Engineer: The target is a Streptococcus peptidase C26 domain protein: MRQNKPILAICRGVQLVNVAFGGTLNQEIEGHWQGLPFGTSHSIETVDGSVVSKLFGKESQVNSVHRQSIKDLAPNFRVTAVDPRDQTVEAIESIDEHRIIGLQWHPEFLVNEEDGNLELFEYLLNEL

The starting minibinder is: GYHVELDKDGYAEIYWEDPNGEPNVLIFHPKAQPEVIERLRREAKELGETELLEALEVAYRLFQ

Backbone model:
Amino acid sequence: MRQNKPILAICRGVQLVNVAFGGTLNQEIEGHWQGLPFGTSHSIETVDGSVVSKLFGKESQVNSVHRQSIKDLAPNFRVTAVDPRDQTVEAIESIDEHRIIGLQWHPEFLVNEEDGNLELFEYLLNEL
Amino acid sequence: GYHVELDKDGYAEIYWEDPNGEPNVLIFHPKAQPEVIERLRREAKELGETELLEALEVAYRLFQ
């Protein structure tokens, strides 16, 4: 039985998790504020072998409503997706015994899209 | 404001808004990875994320 059930942190949540483990943030970024979180505004490119790549494939479309981003990543995480336009970190996952997945976009507003957004929530509940 | 739900499997789903009205989500199991949640609590306190702090307290109280 798994004792370390996953944690999902979204938008400010992923930024907070990064800082809590020793990372830093870019305080003011541009190009990542579409207004309301409905619909998508840019692509992401995912890292092979990550949870995000299994759920979203190599490339997917996401929304964006944030003015800060991850700058220095805490040492216990790896980047699992970026915006190819400016290399903004869009997803991370832990590389140690913790089970943490962080997304900079808002999948909860995209579950009616075909991508992995709905599958992400199912993954959390089923994969432990 | 904030909103906290527990599902039948015991996962807590926390939704909160920052001062700019941006929605945010944290999903976790109160019995798993308490050290991660403690780190988040400390950082939220340092940053004044009072709605997240209150939501975390509610999640644990509901779980017992």

Analyst: All structures and binding effects here are computed, not measured.

Engineer: Take p.Leu26Gly + p.Glu43Asp + p.Leu47Met + p.Leu52Ile. Binder Leu26 rests on target Ala9, Glu43 on target Val19 and Ala20, and the other two graze target Leu16. Enhancing, neutral or detrimental?

Analyst: Strongly detrimental, as predicted. No reliable pose emerges. Glycine may loosen the binder strand that pairs with the target.

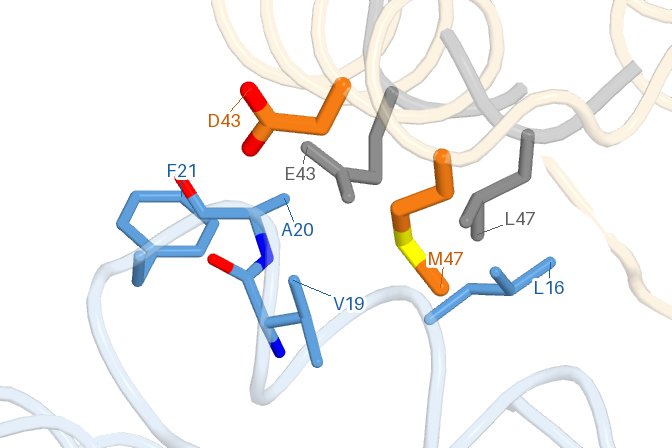
Binder p.Glu43Asp + p.Leu47Met near target Leu16, Val19 and Ala20, with old side chains gray, new ones orange and target residues blue. Only one of the repeated predictions is pictured each time, with dashes for its possible hydrogen bonds; the description keeps to bonds found in a majority of the models.

Engineer: In p.Tyr11Phe + p.Phe28Ile + p.Ala32Gln, Tyr11 touches target Lys5 and Leu125 and hydrogen-bonds to Leu124's backbone. Phe28 meets target Ile7, and Ala32 meets Lys5. What is the expected effect?

Analyst: Diminished predicted binding. Phe11, lacking the hydroxyl, loses that bond and the Leu125 contact. Ile28 and Gln32 keep their partners, but binder Gln33 lets go of target His98 and Arg99. Either loss could matter.

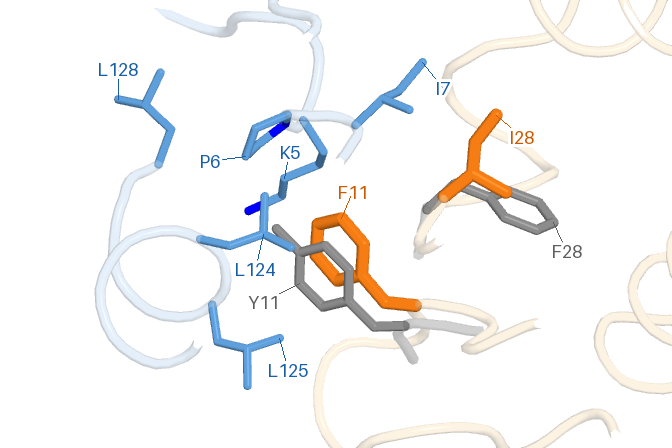
Binder p.Tyr11Phe + p.Phe28Ile near target Lys5, Ile7 and Leu124.

Engineer: Is p.Glu35Phe + p.Arg39Val + p.Glu43Arg stronger or weaker than the template, our best design so far? These helix residues hydrogen-bond to target His98, touch Phe21, and cover Val19 and Ala20, respectively.

Analyst: Far weaker in the prediction, with no dependable placement. Phenylalanine cannot make the His98 bond, which may contribute.

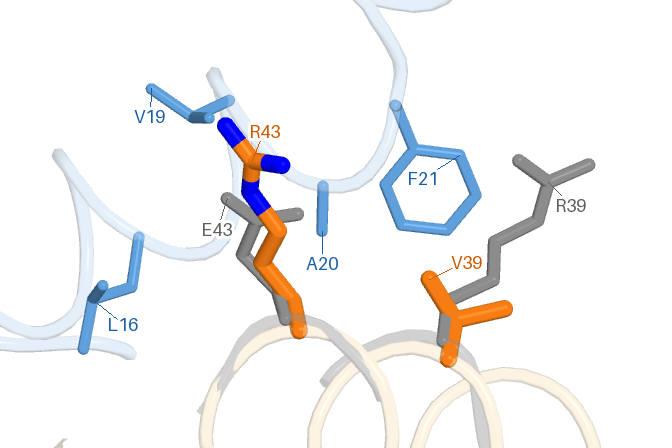
Binder p.Glu43Arg + p.Arg39Val near target Val19, Ala20 and Phe21.

Engineer: Classify p.Pro23Val + p.Gln33Phe + p.Arg39Ile + p.Glu43Phe. Pro23 contacts target His106 and Phe109, and loop residue Gln33 hydrogen-bonds to the target backbone at Lys5 and Arg99. Arg39 and Glu43 sit as before.

Analyst: Computed as severely detrimental. The complex is uncertain, though losing Gln33's amide is a plausible cause.

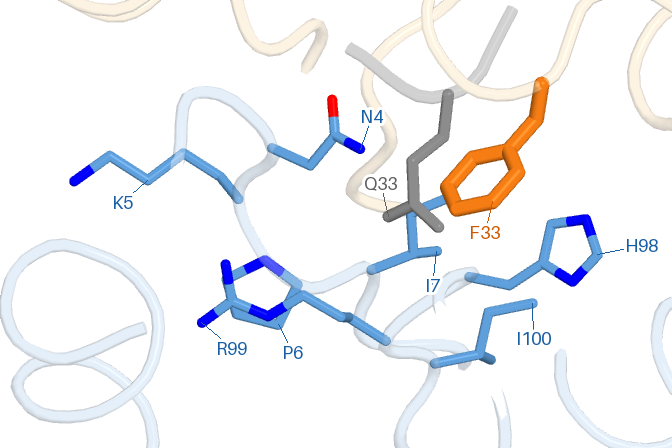
Binder p.Gln33Phe near target Lys5, Ile7 and Arg99.

Engineer: What should p.Glu22Leu + p.Pro23Thr + p.Glu35Gln + p.Glu49Asp do? The old residues contact target Trp33, Phe109, His98 and Arg12, respectively, the last through a salt bridge.

Analyst: It is expected to diminish binding sharply, leaving no credible pose. Perhaps proline's rigidity matters, or aspartate falls short of Arg12.

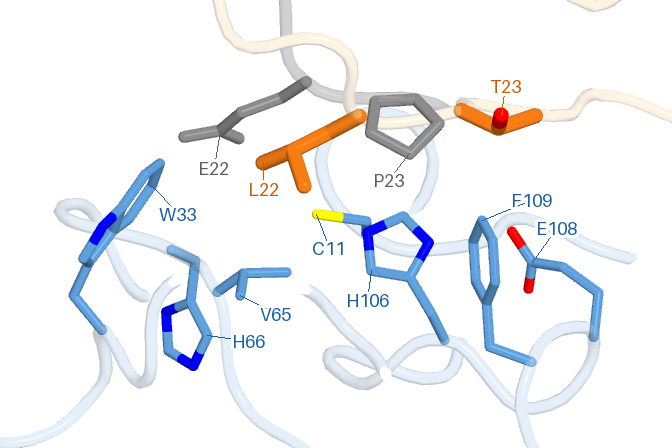
Binder p.Glu22Leu + p.Pro23Thr near target Trp33, His106 and Phe109.

Engineer: Stronger or weaker with p.His29Trp + p.Val36Ile + p.Leu40Phe + p.Glu49Gln? His29 touches target Lys5, Val36 nestles among Ile7, Phe21, His98 and Ile100, Leu40 covers Leu16 and Val17, and Glu49 pairs with Arg12.

Analyst: Much weaker, the prediction says, and the binding mode is unresolved. Larger side chains may crowd the hydrophobic patch, and glutamine cannot form the salt bridge.

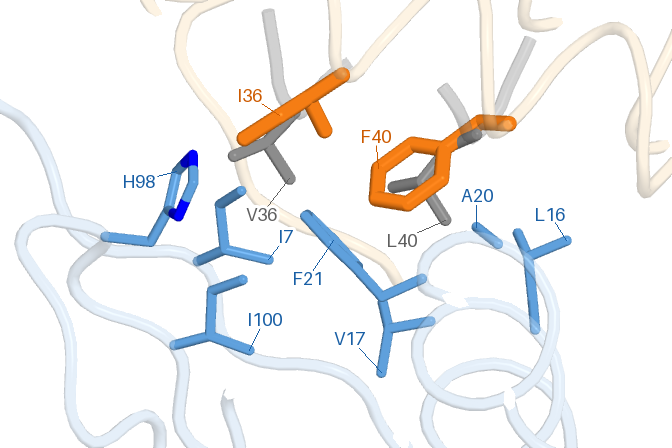
Binder p.Val36Ile + p.Leu40Phe near target Ile7, Val17 and Phe21.

Engineer: How would you class p.Glu13Phe + p.Leu47Glu? Glu13 has no lasting contact, and Leu47 brushes target Leu16.

Analyst: Predicted neutral, so the template stays. Glu47 packs against Leu16 and forms a salt bridge with target Arg12, while Phe13 skims Leu125. Binder Tyr11 loses its hydrogen bond, possibly offsetting the gain.

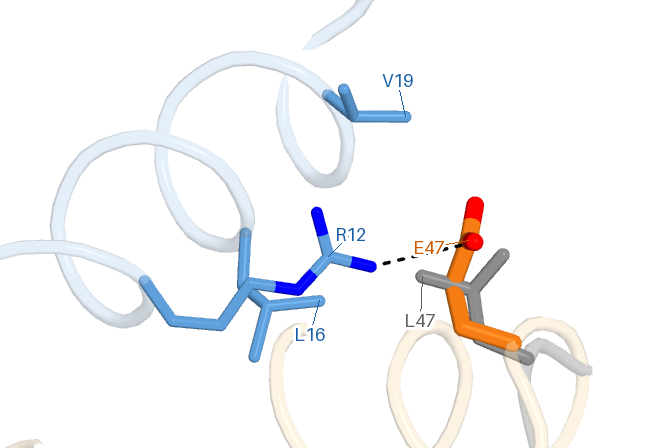
Binder p.Leu47Glu near target Arg12 and Leu16.

Engineer: What do you expect from p.Asp7Tyr + p.Phe28Met + p.Val36Tyr? Asp7 grazes target Leu125, while Phe28 and Val36 both press on Ile7.

Analyst: A steep predicted drop in binding, without a trustworthy pose. Tyrosine is probably too bulky for valine's niche, though it isn't tested alone.

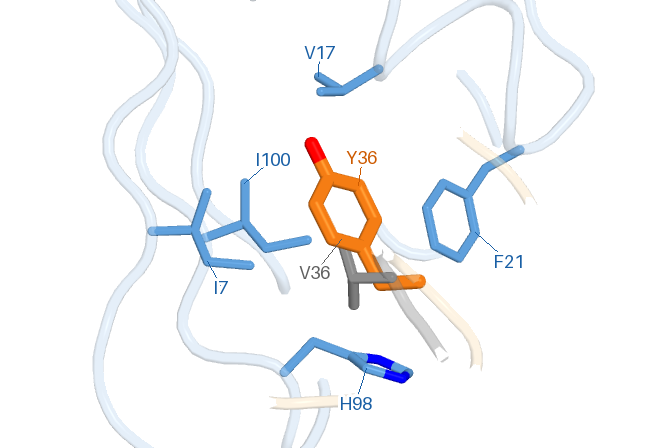
Binder p.Val36Tyr near target Ile7, Phe21 and Ile100.

Engineer: Does p.Glu22Leu + p.Glu43Val bind more strongly or more weakly? Glu22 lies against target Trp33, and Glu43 against Val19 and Ala20.

Analyst: More strongly, as modelled, and it becomes the template. Both positions keep their partners, and these greasy surfaces likely prefer hydrocarbon to carboxylate. Binder Arg39 gains a hydrogen bond to target Ala20's backbone, while Tyr11 loses its own.

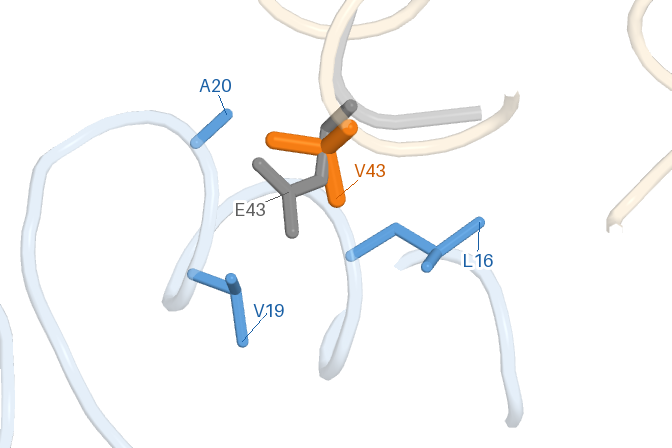
Binder p.Glu43Val near target Val19 and Ala20.

Engineer: Classify p.Asp9Lys + p.Ala32Glu + p.Glu35Asp. Asp9 skims target Lys5, Ala32 rests on it, and Glu35 hydrogen-bonds to His98.

Analyst: Predicted to be enhancing, so all three join the template. Lys9 brushes target Leu125 and Leu128, Glu32 stays on Lys5, and Asp35 keeps the His98 bond. Binder Trp16 gains target Gly13, while Pro23 loses its backbone bond to His106. An acid beside Lys5 may help, but no salt bridge appears.

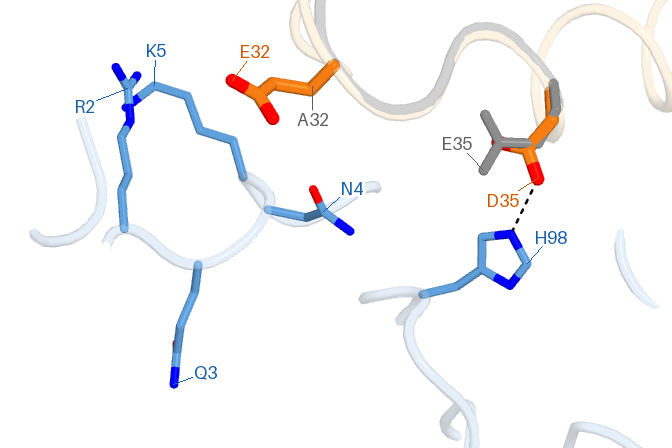
Binder p.Ala32Glu + p.Glu35Asp near target Lys5 and His98.

Engineer: What effect should p.Asp7Thr + p.Asn20Ser + p.Arg39Asn + p.Leu47Asp have? Asp7 and Asn20 lack stable contacts, Arg39 engages target Ala20 and Phe21, and Leu47 grazes Arg12 and Leu16.

Analyst: Essentially none is expected, and the template stands. Asn39 touches Ala20, and binder Arg42 takes over the bond to its backbone, perhaps compensating. The others make little or no contact.

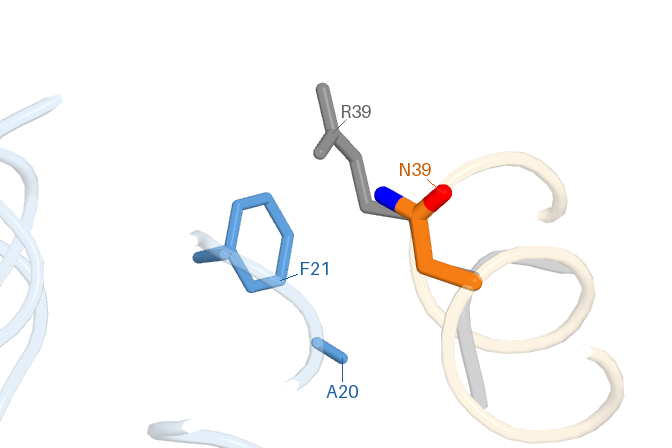
Binder p.Arg39Asn near target Ala20 and Phe21.

Engineer: Stronger or weaker for p.Val36Thr + p.Ile37Gln + p.Arg39Leu + p.Leu40Arg? Val36 and Ile37 adjoin target Ile7, Arg39 meets Ala20 and Phe21, and Leu40 covers Leu16 and Val17.

Analyst: Far weaker by computation, with no convincing pose. Polar and charged groups likely suit this hydrophobic patch poorly.

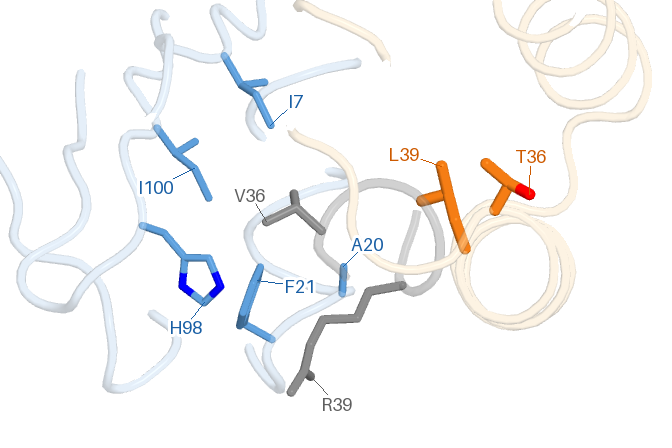
Binder p.Val36Thr + p.Arg39Leu laid onto the template's pose, near target Ile7, Ala20 and Phe21.

Engineer: Where does p.Tyr11Leu + p.Ile27Leu + p.Leu40Phe + p.Glu49Arg fall? Tyr11 touches target Lys5 and Leu128, Ile27 meets Leu8 and Phe121, Leu40 is unmoved, and Glu49 pairs with Arg12.

Analyst: Heavily detrimental in the prediction, which settles on no clear complex. Arg49 could repel Arg12, and Phe40 may crowd the helix interface.

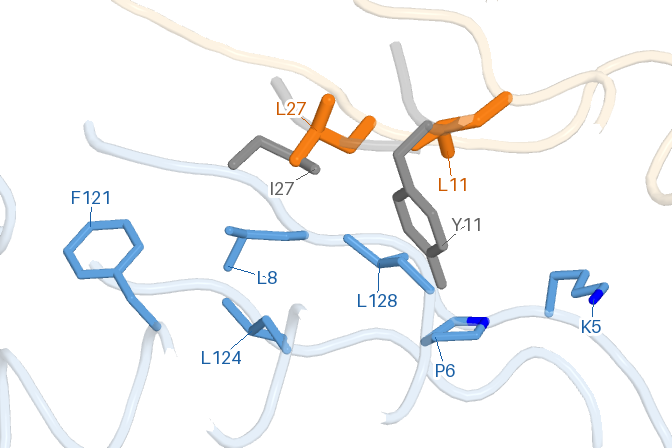
Binder p.Ile27Leu + p.Tyr11Leu near target Lys5, Leu8 and Phe121.

Engineer: What is expected of p.Asn24Leu + p.Ile27Ala + p.Gln33Leu? Asn24 hydrogen-bonds to the target backbone at Arg12, Ile27 at Leu8, and Gln33 at Lys5 and Arg99.

Analyst: Greatly diminished predicted binding. Leu24 moves to target Ile10, Glu108 and Phe121. Ala27 keeps its backbone pairing but loses its packing, and Leu33 loses both hydrogen bonds. Binder Trp16 and Leu22 also lose contacts. The missing amides may account for part of the drop.

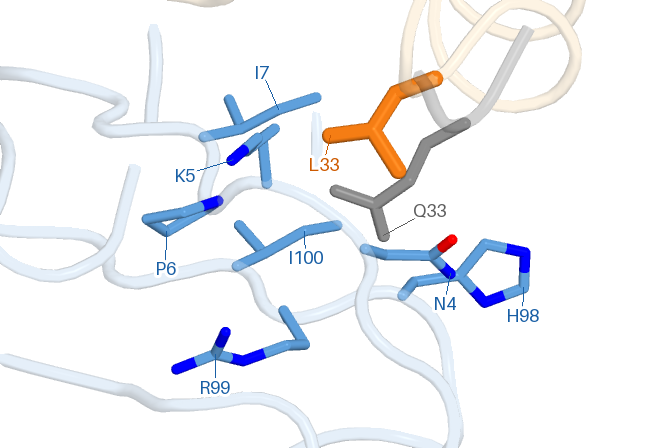
Binder p.Gln33Leu near target Lys5, Ile7 and Arg99.

Engineer: Is p.Glu13Phe + p.Gln33Asn stronger or weaker? Glu13 has no regular partner, and Gln33 holds those two backbone bonds.

Analyst: Weaker, as computed. Phe13 again skims target Leu125, and Asn33 retains only Ile7. Since Phe13 appeared in a neutral variant, the likelier cause is an amide too short to reach the backbone.

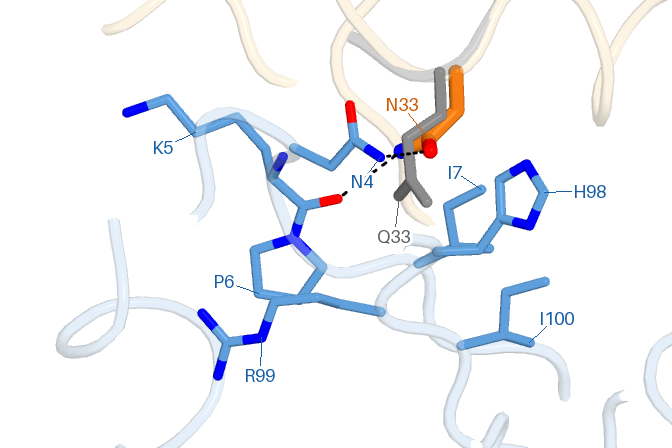
Binder p.Gln33Asn near target Lys5, Ile7 and Arg99.

Engineer: Classify p.Asn20Ser + p.Ile27Ala + p.His29Phe + p.Glu32Asp. Asn20 has no settled contact, Ile27 pairs with target Leu8 and touches Phe121, and His29 and Glu32 rest on Lys5.

Analyst: Predicted to be enhancing, making this the template. The pose shifts: Phe29 lands on target Ile7, while Ser20, Ala27 and Asp32 make only glancing contacts. The strand pairing slips by one residue, so binder Leu26 pairs with target Ile10, and Phe28 with Leu8. Phe28 also covers Phe121 and Leu125, plausibly replacing Ile27. Ala27 appeared in a much poorer variant too, so context seems to matter.

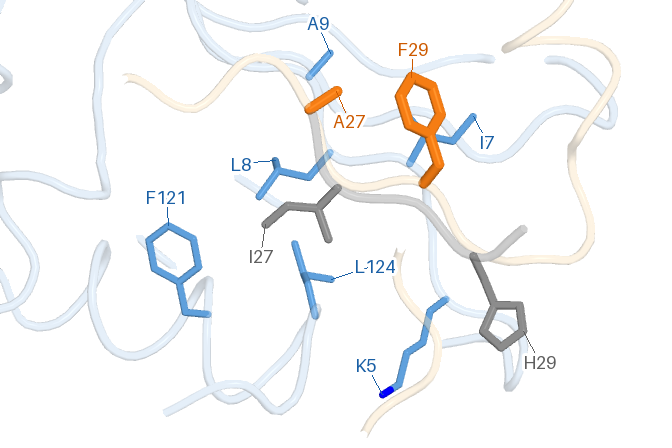
Binder p.Ile27Ala + p.His29Phe near target Ile7, Leu8 and Phe121.

Engineer: Which design is best overall?

Analyst: That one, predicted with a confident interface and far ahead of the start. It carries p.Asp9Lys + p.Asn20Ser + p.Glu22Leu + p.Ile27Ala + p.His29Phe + p.Ala32Asp + p.Glu35Asp + p.Glu43Val: GYHVELDKKGYAEIYWEDPSGLPNVLAFFPKDQPDVIERLRRVAKELGETELLEALEVAYRLFQ

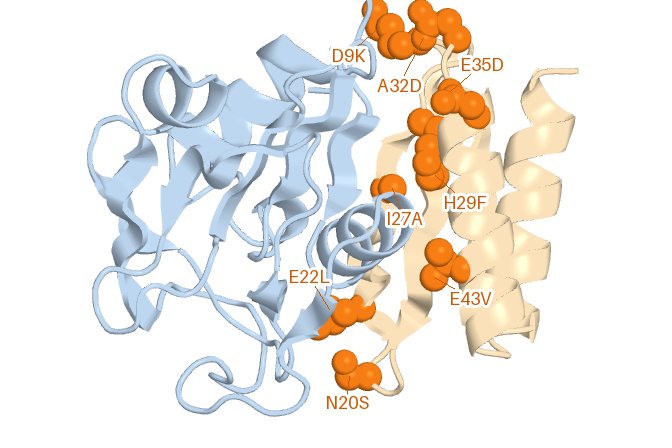
The final complex, target pale blue and binder pale orange, with side chains that differ from the start as orange spheres.

Engineer: What does this target want from a binder?

Analyst: The predictions favor a strand pairing with target Leu8 and Ile10, flanked by hydrophobic or aromatic side chains: binder Leu22 on target Pro37, Phe38 and Phe109, Phe28 on Phe121 and Leu125, Phe29 on Ile7, and Tyr11 on Lys5, Pro6 and Leu125.

On the binder's helix, they favor modest aliphatic residues at 36, 40 and 43, covering target Ile7, Leu16, Val17, Val19, Ala20 and Phe21. Binder Gln33 supplies a long amide for the target backbone at Arg99, and Asp35 an acid for His98.

They disfavor bulky or polar replacements at 36 and 40, shortening Gln33 or removing its amide, and glycine in the pairing strand. These mutations all come in combinations, so each individual preference remains an inference.